Substitutions in a nanobody designed against an ABM domain-containing protein

The starting design was a 126-residue nanobody (VHH) that lay across a helical face and a neighbouring strand of an ABM domain-containing protein from Gammaproteobacteria. Nothing was tested at the bench: all structures and changes in binding were computed predictions.

Target sequence: MIVIRIRLKVDQENKHALLTHLKTEVQKNKTLSGCLTYSLYQDVSESNTYLLYEEWDNLESFNLYKNSAEFQKIMIALSPLLAGPPDSVYYDSEIVGP

Starting nanobody: QVQLVESGGGLVQAGGSLRLSCAVSGRGFTINFMGWFRQAPGKEREFVATINWATGITLYADSVKGRFTISRDTAKNMVFLQMNSLKIEDTALYYCAVFAFEDDGGRKLMRLLAYWGQGTQVTVSS

Here is the predicted structure of the unmutated complex.
């Protein structure tokens, strides 16, 4: 299982535009083949920091997404809105417990 | 370190054509996609076109569809923008961008970063 954690920092003035794009893309991307989870979270202690959390059933499914038009669209839309580059961490993971 | 070098800008009359080129050099990265953005005086930088490096899947801004064509040479790490039927409103500084995964010493952790060139001027006159 591929787990992806993406930390996004946004300036306050760009927050509404960022959330508008991400809410749309989250709903679309939940239905992509091999996507198990696609969710957006806000850091409760840092209101301008967001975590995009993704789970993919295997590396092939994730690589198809990574090379897709959907991925390009989200990166193009977000790039001018972020306070800095996204901090992305990708894991090849196994469930070790409930 | 990633370096981008744009070329092919210049002065052209409306209705004319230009071909932009961008070469990417450096090591320790894997290109995911590349593209072109532009900035006219007093305006924000805007998206023009992108191409996925592995698949060749392209995206275009509505304002350039049918007039501009993005292409790539994966062997030379180059991206091109063929601009046809140029209009005065296409006048801008055109930036090459690469969106790449940076290698992190084999930790299986990758960061997607955007790198930008210094730009090449395109000026369209009547």
């Amino acid at each position: 299982m591929i787990v992806i954690r993406i930390r996004l920092k946004v300036d306050q003035e760009n927050k509404h535009a960022l959330l508008t794009h991400l809410k749309t893309e989250v709903q679309k991307n939940k239905t992509l083949s091999g996507c198990l989870t696609y969710s957006l979270y806000q850091d409760v202690s840092e209101s301008n920091t967001y975590l995009l959390y993704e789970e993919w059933d295997n590396l092939e499914s994730f690589n198809l997404y990574k090379n897709s038009a959907e991925f390009q669209k989200i990166m193009i839309a977000l790039s001018p809105l972020l306070a800095g580059p996204p901090d992305s961490v990708y894991y090849d993971s196994e469930i070790v417990g409930p | 370190q990633v370096q981008l070098v744009e070329s092919g800008g210049g002065l052209v009359q409306a209705g004319g054509s230009l071909r932009l080129s961008c070469a990417v050099s450096g090591r320790g990265f894997t290109i995911n996609f590349m593209g072109w953005f532009r900035q006219a005086p007093g305006k924000e930088r805007e998206f023009v076109a992108t191409i996925n490096w592995a698949t060749g899947i392209t995206l275009y801004a509505d304002s350039v569809k049918g007039r501009f064509t993005i292409s790539r040479d994966t062997a030379k790490n180059m991206v091109f923008l063929q601009m046809n039927s140029l209009k005065i409103e296409d006048t801008a500084l055109y930036y090459c961008a690469v969106f790449a995964f940076e290698d992190d010493g084999g930790r299986k952790l990758m960061r997607l970063l955007a790198y930008w060139g210094q730009g090449t001027q395109v000026t369209v006159s009547s």

Numbering is sequential along each chain, without an antibody scheme. In CDR1, Asn32 hydrogen-bonded to target Asn67 and the Lys66 backbone, while Phe33 rested on target Phe71, Gln72 and Met75. In CDR2, Thr50 and Asn52 hydrogen-bonded to target Gln72 and the Asn67 backbone, respectively, and framework Phe37 and Phe47 covered target Ile76. CDR3 reached from target Lys66 across Met75 and Ser79 to the strand at Val89. Each round altered the best nanobody so far, called the parent, and was compared with it. Substitutions came in groups, so individual contributions could only be inferred.

1. Thr50 to Leu (CDR2) with Phe101 to Glu (CDR3) was predicted to weaken binding. Leu50 still touched target Gln72 and Ile76, but lacked threonine's hydrogen-bonding hydroxyl. Glu101 formed a salt bridge with target Lys66 in place of aromatic packing, which apparently did not offset the additional loss of hydrogen bonds from binder Asn32 and Asn52.

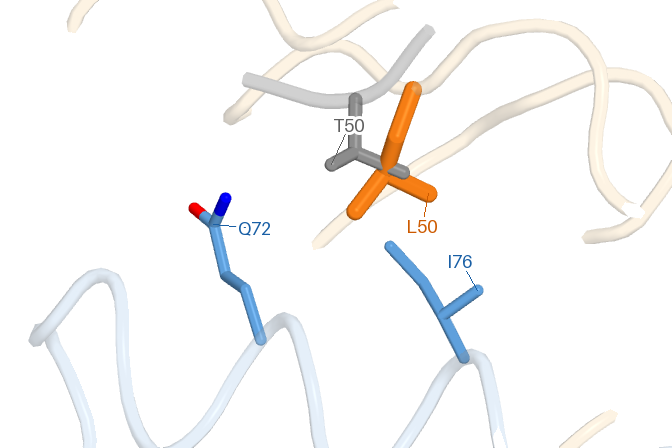
Thr50 to Leu beside target Gln72 and Ile76, with the old side chain gray, the new one orange and target residues blue. These views use one predicted model apiece and draw its polar contacts as dashes; the discussion ignores those that don't recur across predictions.

2. Phe33 to Met (CDR1), with Phe99 to Trp and Leu109 to Val (CDR3), was predicted to be neutral, and the parent stayed. Met33 kept phenylalanine's contacts, Trp99 added packing on target Met75 and a hydrogen bond to Ser79, and Val109 reached target Tyr91. Hydrogen bonds lost around target Asn67 may have cancelled these gains.

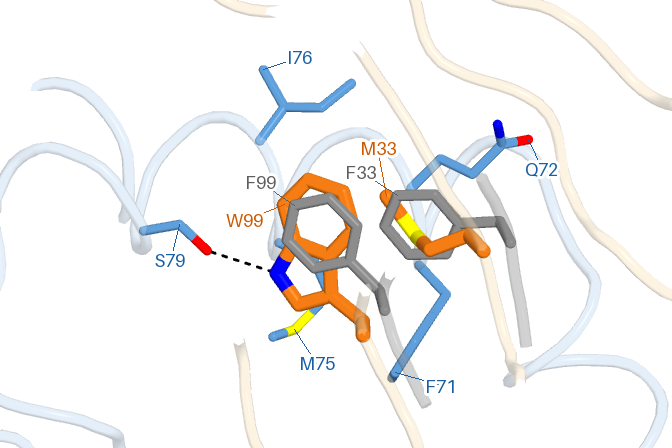
Phe33 to Met and Phe99 to Trp, with target Phe71, Gln72, Met75 and Ser79.

3. Gly28 to Thr and Phe33 to Met (CDR1), with Gly106 to Ala (CDR3), left the ranking essentially unchanged and were not kept. Positions 28 and 106 made no lasting contact before or after. Met33 ceded target Phe71 to binder Asn32, and hydrogen bonds to target Asn67 again disappeared.

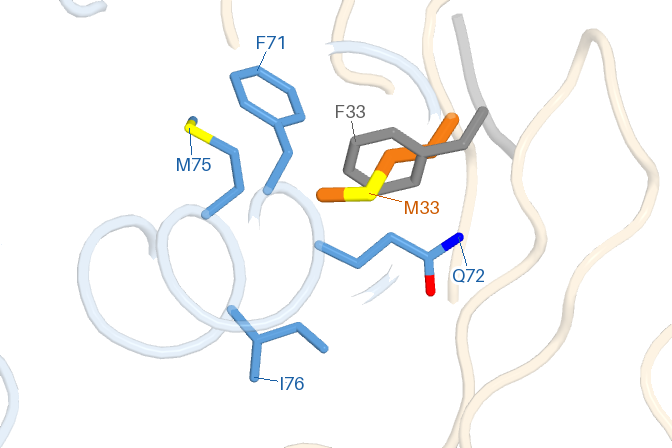
Phe33 to Met near target Phe71, Gln72 and Met75.

4. Phe33 to Tyr with Phe99 to Leu gave a far poorer predicted binder. The original rings had lain against the target helix, from Phe71 to Ser79. The variant could not be placed reliably, so no contacts showed whether the added hydroxyl or the lost ring was responsible.

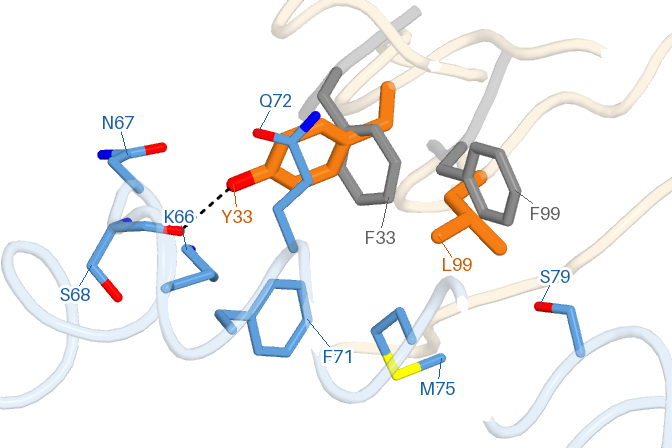
Phe33 to Tyr and Phe99 to Leu, with target Phe71, Gln72, Met75 and Ser79.

5. With Ala54 to Val and Thr55 to Asn (CDR2) and Ala114 to Leu (CDR3), the nanobody was predicted to bind more tightly and became the parent. Leu114 reached target Ser79 and Pro86, plausibly covering surface that alanine was too short to touch. Asn55 turned a marginal contact into a hydrogen bond with the target Asn67 backbone, whereas Val54 made no stable contact. Binder Leu112 also gained a backbone hydrogen bond to target Ser88.

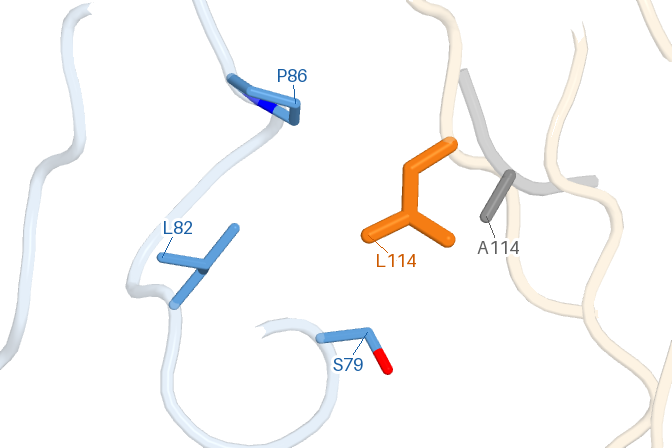
Ala114 to Leu near target Ser79, Leu82 and Pro86.

6. Thr50 to Ile with Leu112 to Lys (CDR3) ranked much lower, and no dependable binding arrangement emerged. Isoleucine removed the hydroxyl that had bonded to target Gln72. Lysine put a charge where leucine had nestled against target Met75 and Pro86, probably a costly exchange on so nonpolar a patch.

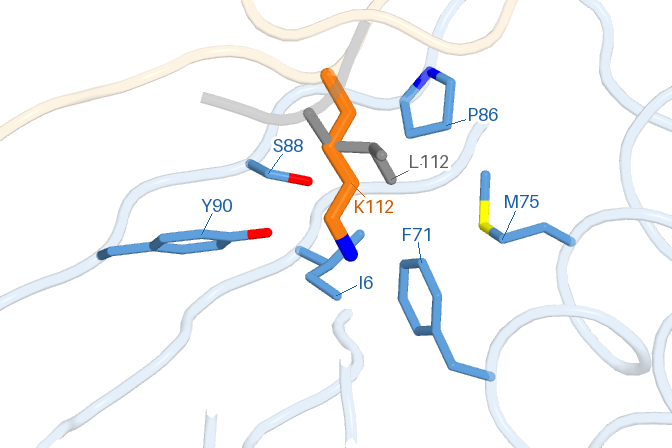
Leu112 to Lys among target Met75, Pro86, Ser88 and Tyr90.

7. Asn32 to Ser, Phe33 to Tyr and Leu112 to Ile were together predicted to be deleterious. The shorter Ser32 lost the hydrogen bonds to target Lys66 and Asn67, while Tyr33 preserved the ring's contacts. Ile112 kept its backbone bond but moved from target Met75 and Pro86 to Ile6, Ser88 and Tyr90, suggesting that branching near the backbone altered the fit.

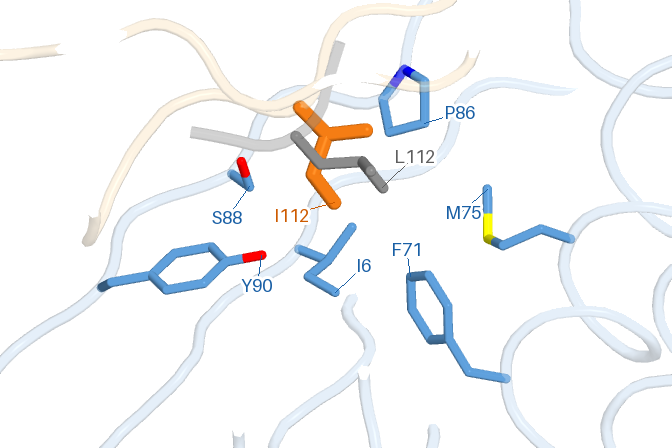
Leu112 to Ile with target Ile6, Met75, Pro86, Ser88 and Tyr90.

8. The variant carrying Asn32 to Ala, Thr50 to Ser and Leu112 to Ala was predicted to bind more weakly. All three side chains shrank. Ala32 lost its hydrogen bonds, and Ala112 only grazed target Pro86 and Ser88. Ser50 retained a hydroxyl yet scarcely reached target Gln72 or Ile76, so threonine's methyl group may have helped seat it.

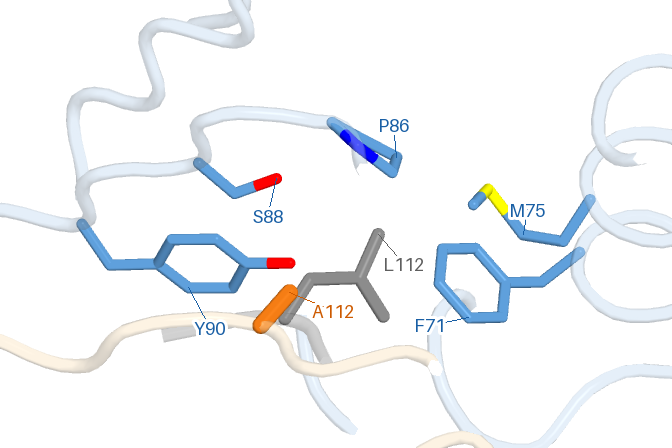
Leu112 to Ala near target Met75, Pro86 and Ser88.

9. Ile57 to Phe (CDR2) with Phe99 to Trp was predicted to strengthen binding, and both were carried forward. Phe57 settled on target Ala69, where isoleucine had only brushed Gln72. Trp99 preserved packing on target Met75 and Ser79 and added a hydrogen bond to Ser79, which an indole NH can donate and a phenyl ring cannot.

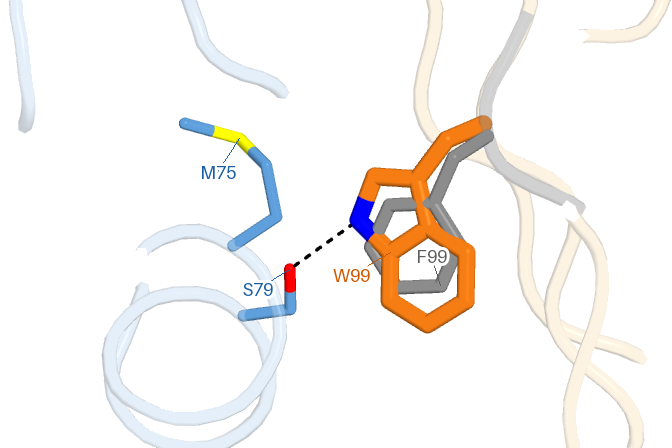
Phe99 to Trp against target Met75 and Ser79.

10. Val54 to Ile with Phe101 to Leu was predicted to weaken binding greatly. Phe101 had spanned target Lys66, Phe71 and Tyr90, and leucine no longer reached Phe71. The partly aromatic site probably suited a broad, flat ring. Binder Trp99 also lost packing on target Ser79, and new contacts, including Ile54 against target Asn67, did not compensate.

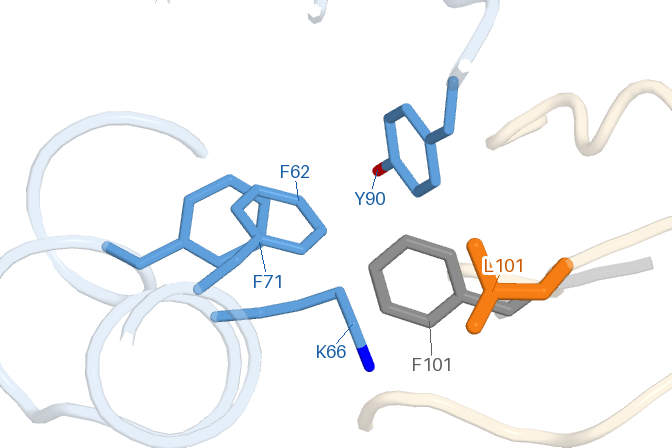
Phe101 to Leu among target Phe62, Lys66, Phe71 and Tyr90.

11. A much poorer predicted binder resulted from Thr50 to Pro, Leu109 to Ile and Leu114 to Arg. Ile109 gained target Tyr91, but Pro50 could not hydrogen-bond to target Gln72. Arg114 bonded to target Ser79 while abandoning Pro86, a ring presumably better matched by leucine. The hydrogen bonds from binder Trp99 and the Leu112 backbone also vanished.

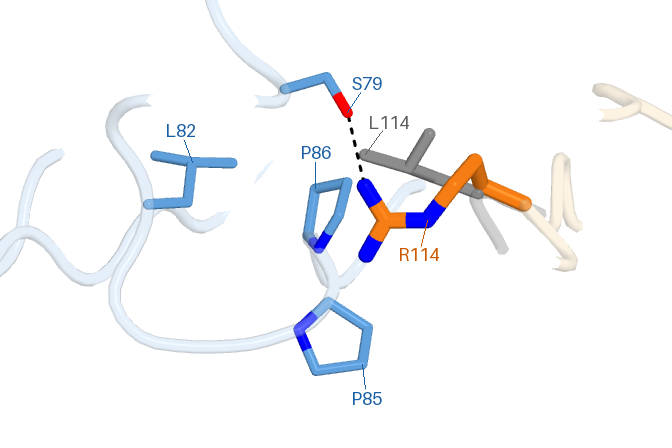
Leu114 to Arg near target Ser79, Pro85 and Pro86.

12. Asn52 to Gln, Trp99 to Phe and Leu109 to Val were predicted to make no appreciable difference, so the parent remained. The longer Gln52 hydrogen-bonded to target Asn67 and Gln72, Val109 lay against target Val89 and Tyr91, and binder Met110 paired backbones with target Tyr90. Phe99 surrendered the bond to target Ser79, possibly balancing those gains.

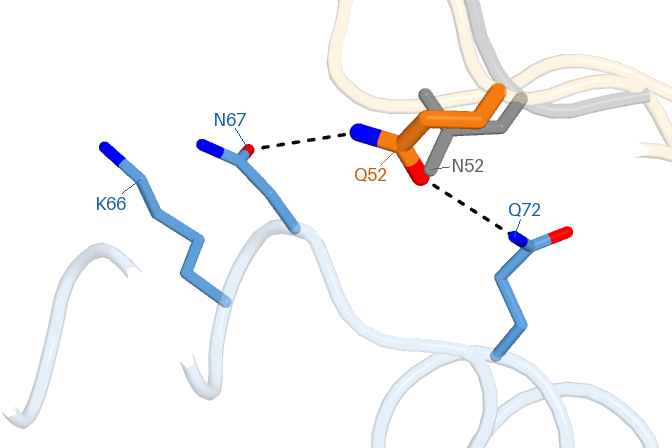
Asn52 to Gln with target Lys66, Asn67 and Gln72.

13. Leu59 to Phe (CDR2), Trp99 to Met and Leu109 to Arg were predicted to be strongly deleterious. Phe59 traded target Lys73 for Ala69. Met99 kept target Met75 but lost Ser79 entirely, suggesting that a ring was needed to span both. Arg109 formed a salt bridge with target Asp87, but binder Phe33 and Leu114 each lost some packing.

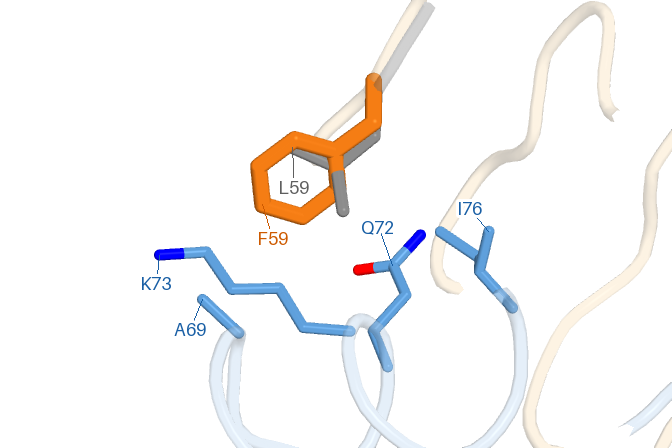
Leu59 to Phe near target Ala69, Gln72 and Lys73.

14. Leu59 to Ile with Leu112 to Val ranked lower. Ile59 held its contacts and added target Ile76. Val112 shifted from target Pro86 to Ser88 and Tyr90 and lost its backbone hydrogen bond, making it the likelier cause. Binder Asn32 and Phe101 also lost their links to target Lys66 and Phe71, respectively.

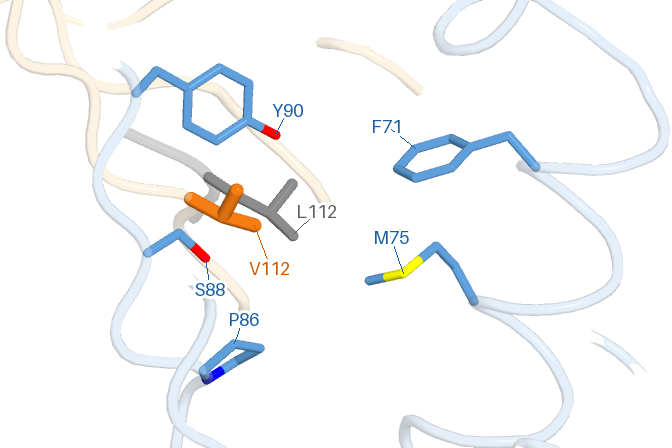
Leu112 to Val with target Pro86, Ser88 and Tyr90.

15. Phe33 to Met, Gly106 to Ala and Leu109 to Val produced a better predicted binder, the next parent. Val109 engaged target Val89 and Tyr91, where leucine had only skimmed Tyr90, consistent with valine's liking for strands. Met33 preserved the helix contacts, and Ala106 stayed clear of the target. Binder Asn52 and Val54 gained contacts with target Asn67, although Thr50 lost its hydrogen bond. All three substitutions had appeared in neutral rounds, so their value seemed to depend on context.

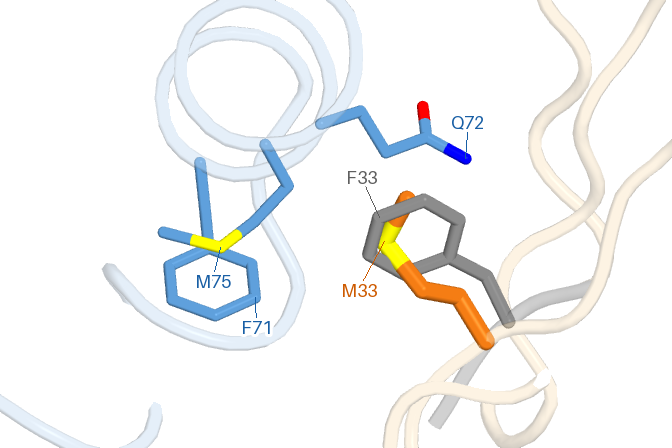
Phe33 to Met against target Phe71, Gln72 and Met75.

16. With Phe57 to Trp, Leu59 to Tyr and Leu114 to Tyr, the nanobody was predicted to bind far more weakly. Trp57 lost firm contact with target Ala69 and its backbone bond to Gln72, and Tyr59 touched only target Ile76. Tyr114 merely reproduced leucine's contacts. The extra bulk may have displaced the binder, since Met33, Asn52 and Leu112 also lost contacts.

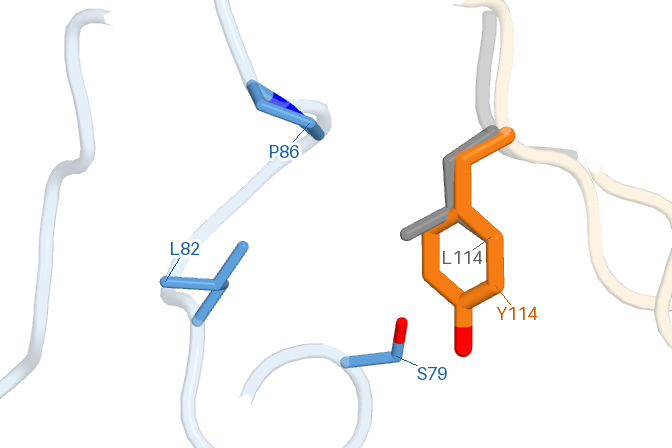
Leu114 to Tyr near target Ser79, Leu82 and Pro86.

17. Gly28 to Asp, Phe57 to Ile and Ala100 to Gly (CDR3) were predicted to be beneficial and were adopted. Restoring Ile57 gave up target Ala69 but kept the backbone bond to Gln72, and binder Thr50 recovered its hydrogen bond to that residue. Positions 28 and 100 had no persistent target contacts before or after, so the contacts explained little of the gain.

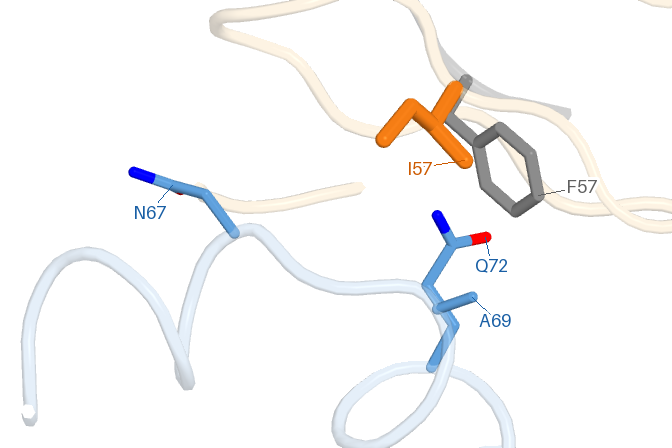
Phe57 to Ile with target Asn67, Ala69 and Gln72.

18. Phe101 to Leu, Arg111 to Gln and Leu112 to Gly, all in CDR3, ranked far lower. Leu101 kept target Tyr90 but lost Lys66 and Phe71. Gly112 retained a backbone bond to target Ser88, with no side chain to cover Met75 or Tyr90. Position 111 hardly touched the target in either form, so lost hydrophobic packing was the more plausible explanation.

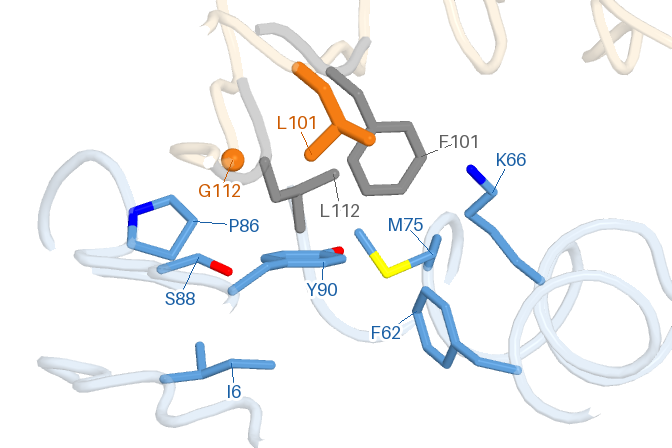
Leu112 to Gly and Phe101 to Leu, with target Lys66, Met75, Ser88 and Tyr90.

The best design came from round 17 and was predicted, with a confidently modelled interface, to bind far more tightly than the start. It differed at Asp28, Met33, Val54, Asn55, Trp99, Gly100, Ala106, Val109 and Leu114.

Final nanobody: QVQLVESGGGLVQAGGSLRLSCAVSGRDFTINMMGWFRQAPGKEREFVATINWVNGITLYADSVKGRFTISRDTAKNMVFLQMNSLKIEDTALYYCAVWGFEDDGARKVMRLLLYWGQGTQVTVSS

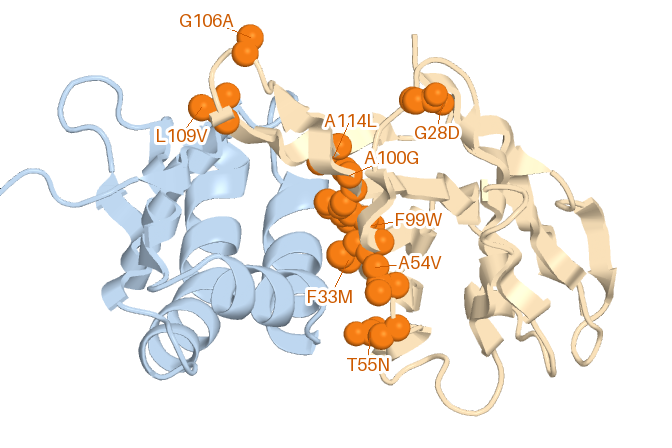
The final complex, with the target pale blue, the binder pale orange and side chains that differ from the start as orange spheres.

The predictions favored a hydrophobic core joining the target's helical face to its strand. On the binder, that meant Phe101 against target Lys66, Phe71 and Tyr90, Leu112 against Met75 and Tyr90, and methionine or phenylalanine at 33 over Phe71, Gln72 and Met75. Position 99 suited an aromatic ring, with tryptophan also bonding to target Ser79. Compact nonpolar residues served around the core: Leu59 along the helix, Leu114 on target Pro86 and Val109 on target Val89 and Tyr91. Framework residues covered target Ile76 and Pro80.

The polar edge was best met by neutral hydrogen-bonding groups: binder Asn32, Asn52 and Asn55 around target Lys66 and Asn67, and Thr50 at target Gln72. The backbones of binder Met110 and Leu112 bonded to target Tyr90 and Ser88.

Every variant that replaced binder Asn32, Thr50, Leu59, Phe101 or Leu112 ranked lower, although none changed that residue alone. The predictions also argued against shrinking the core side chains, placing bulky aromatics at 59, and introducing charge at 101, 109, 112 or 114, even where a salt bridge formed.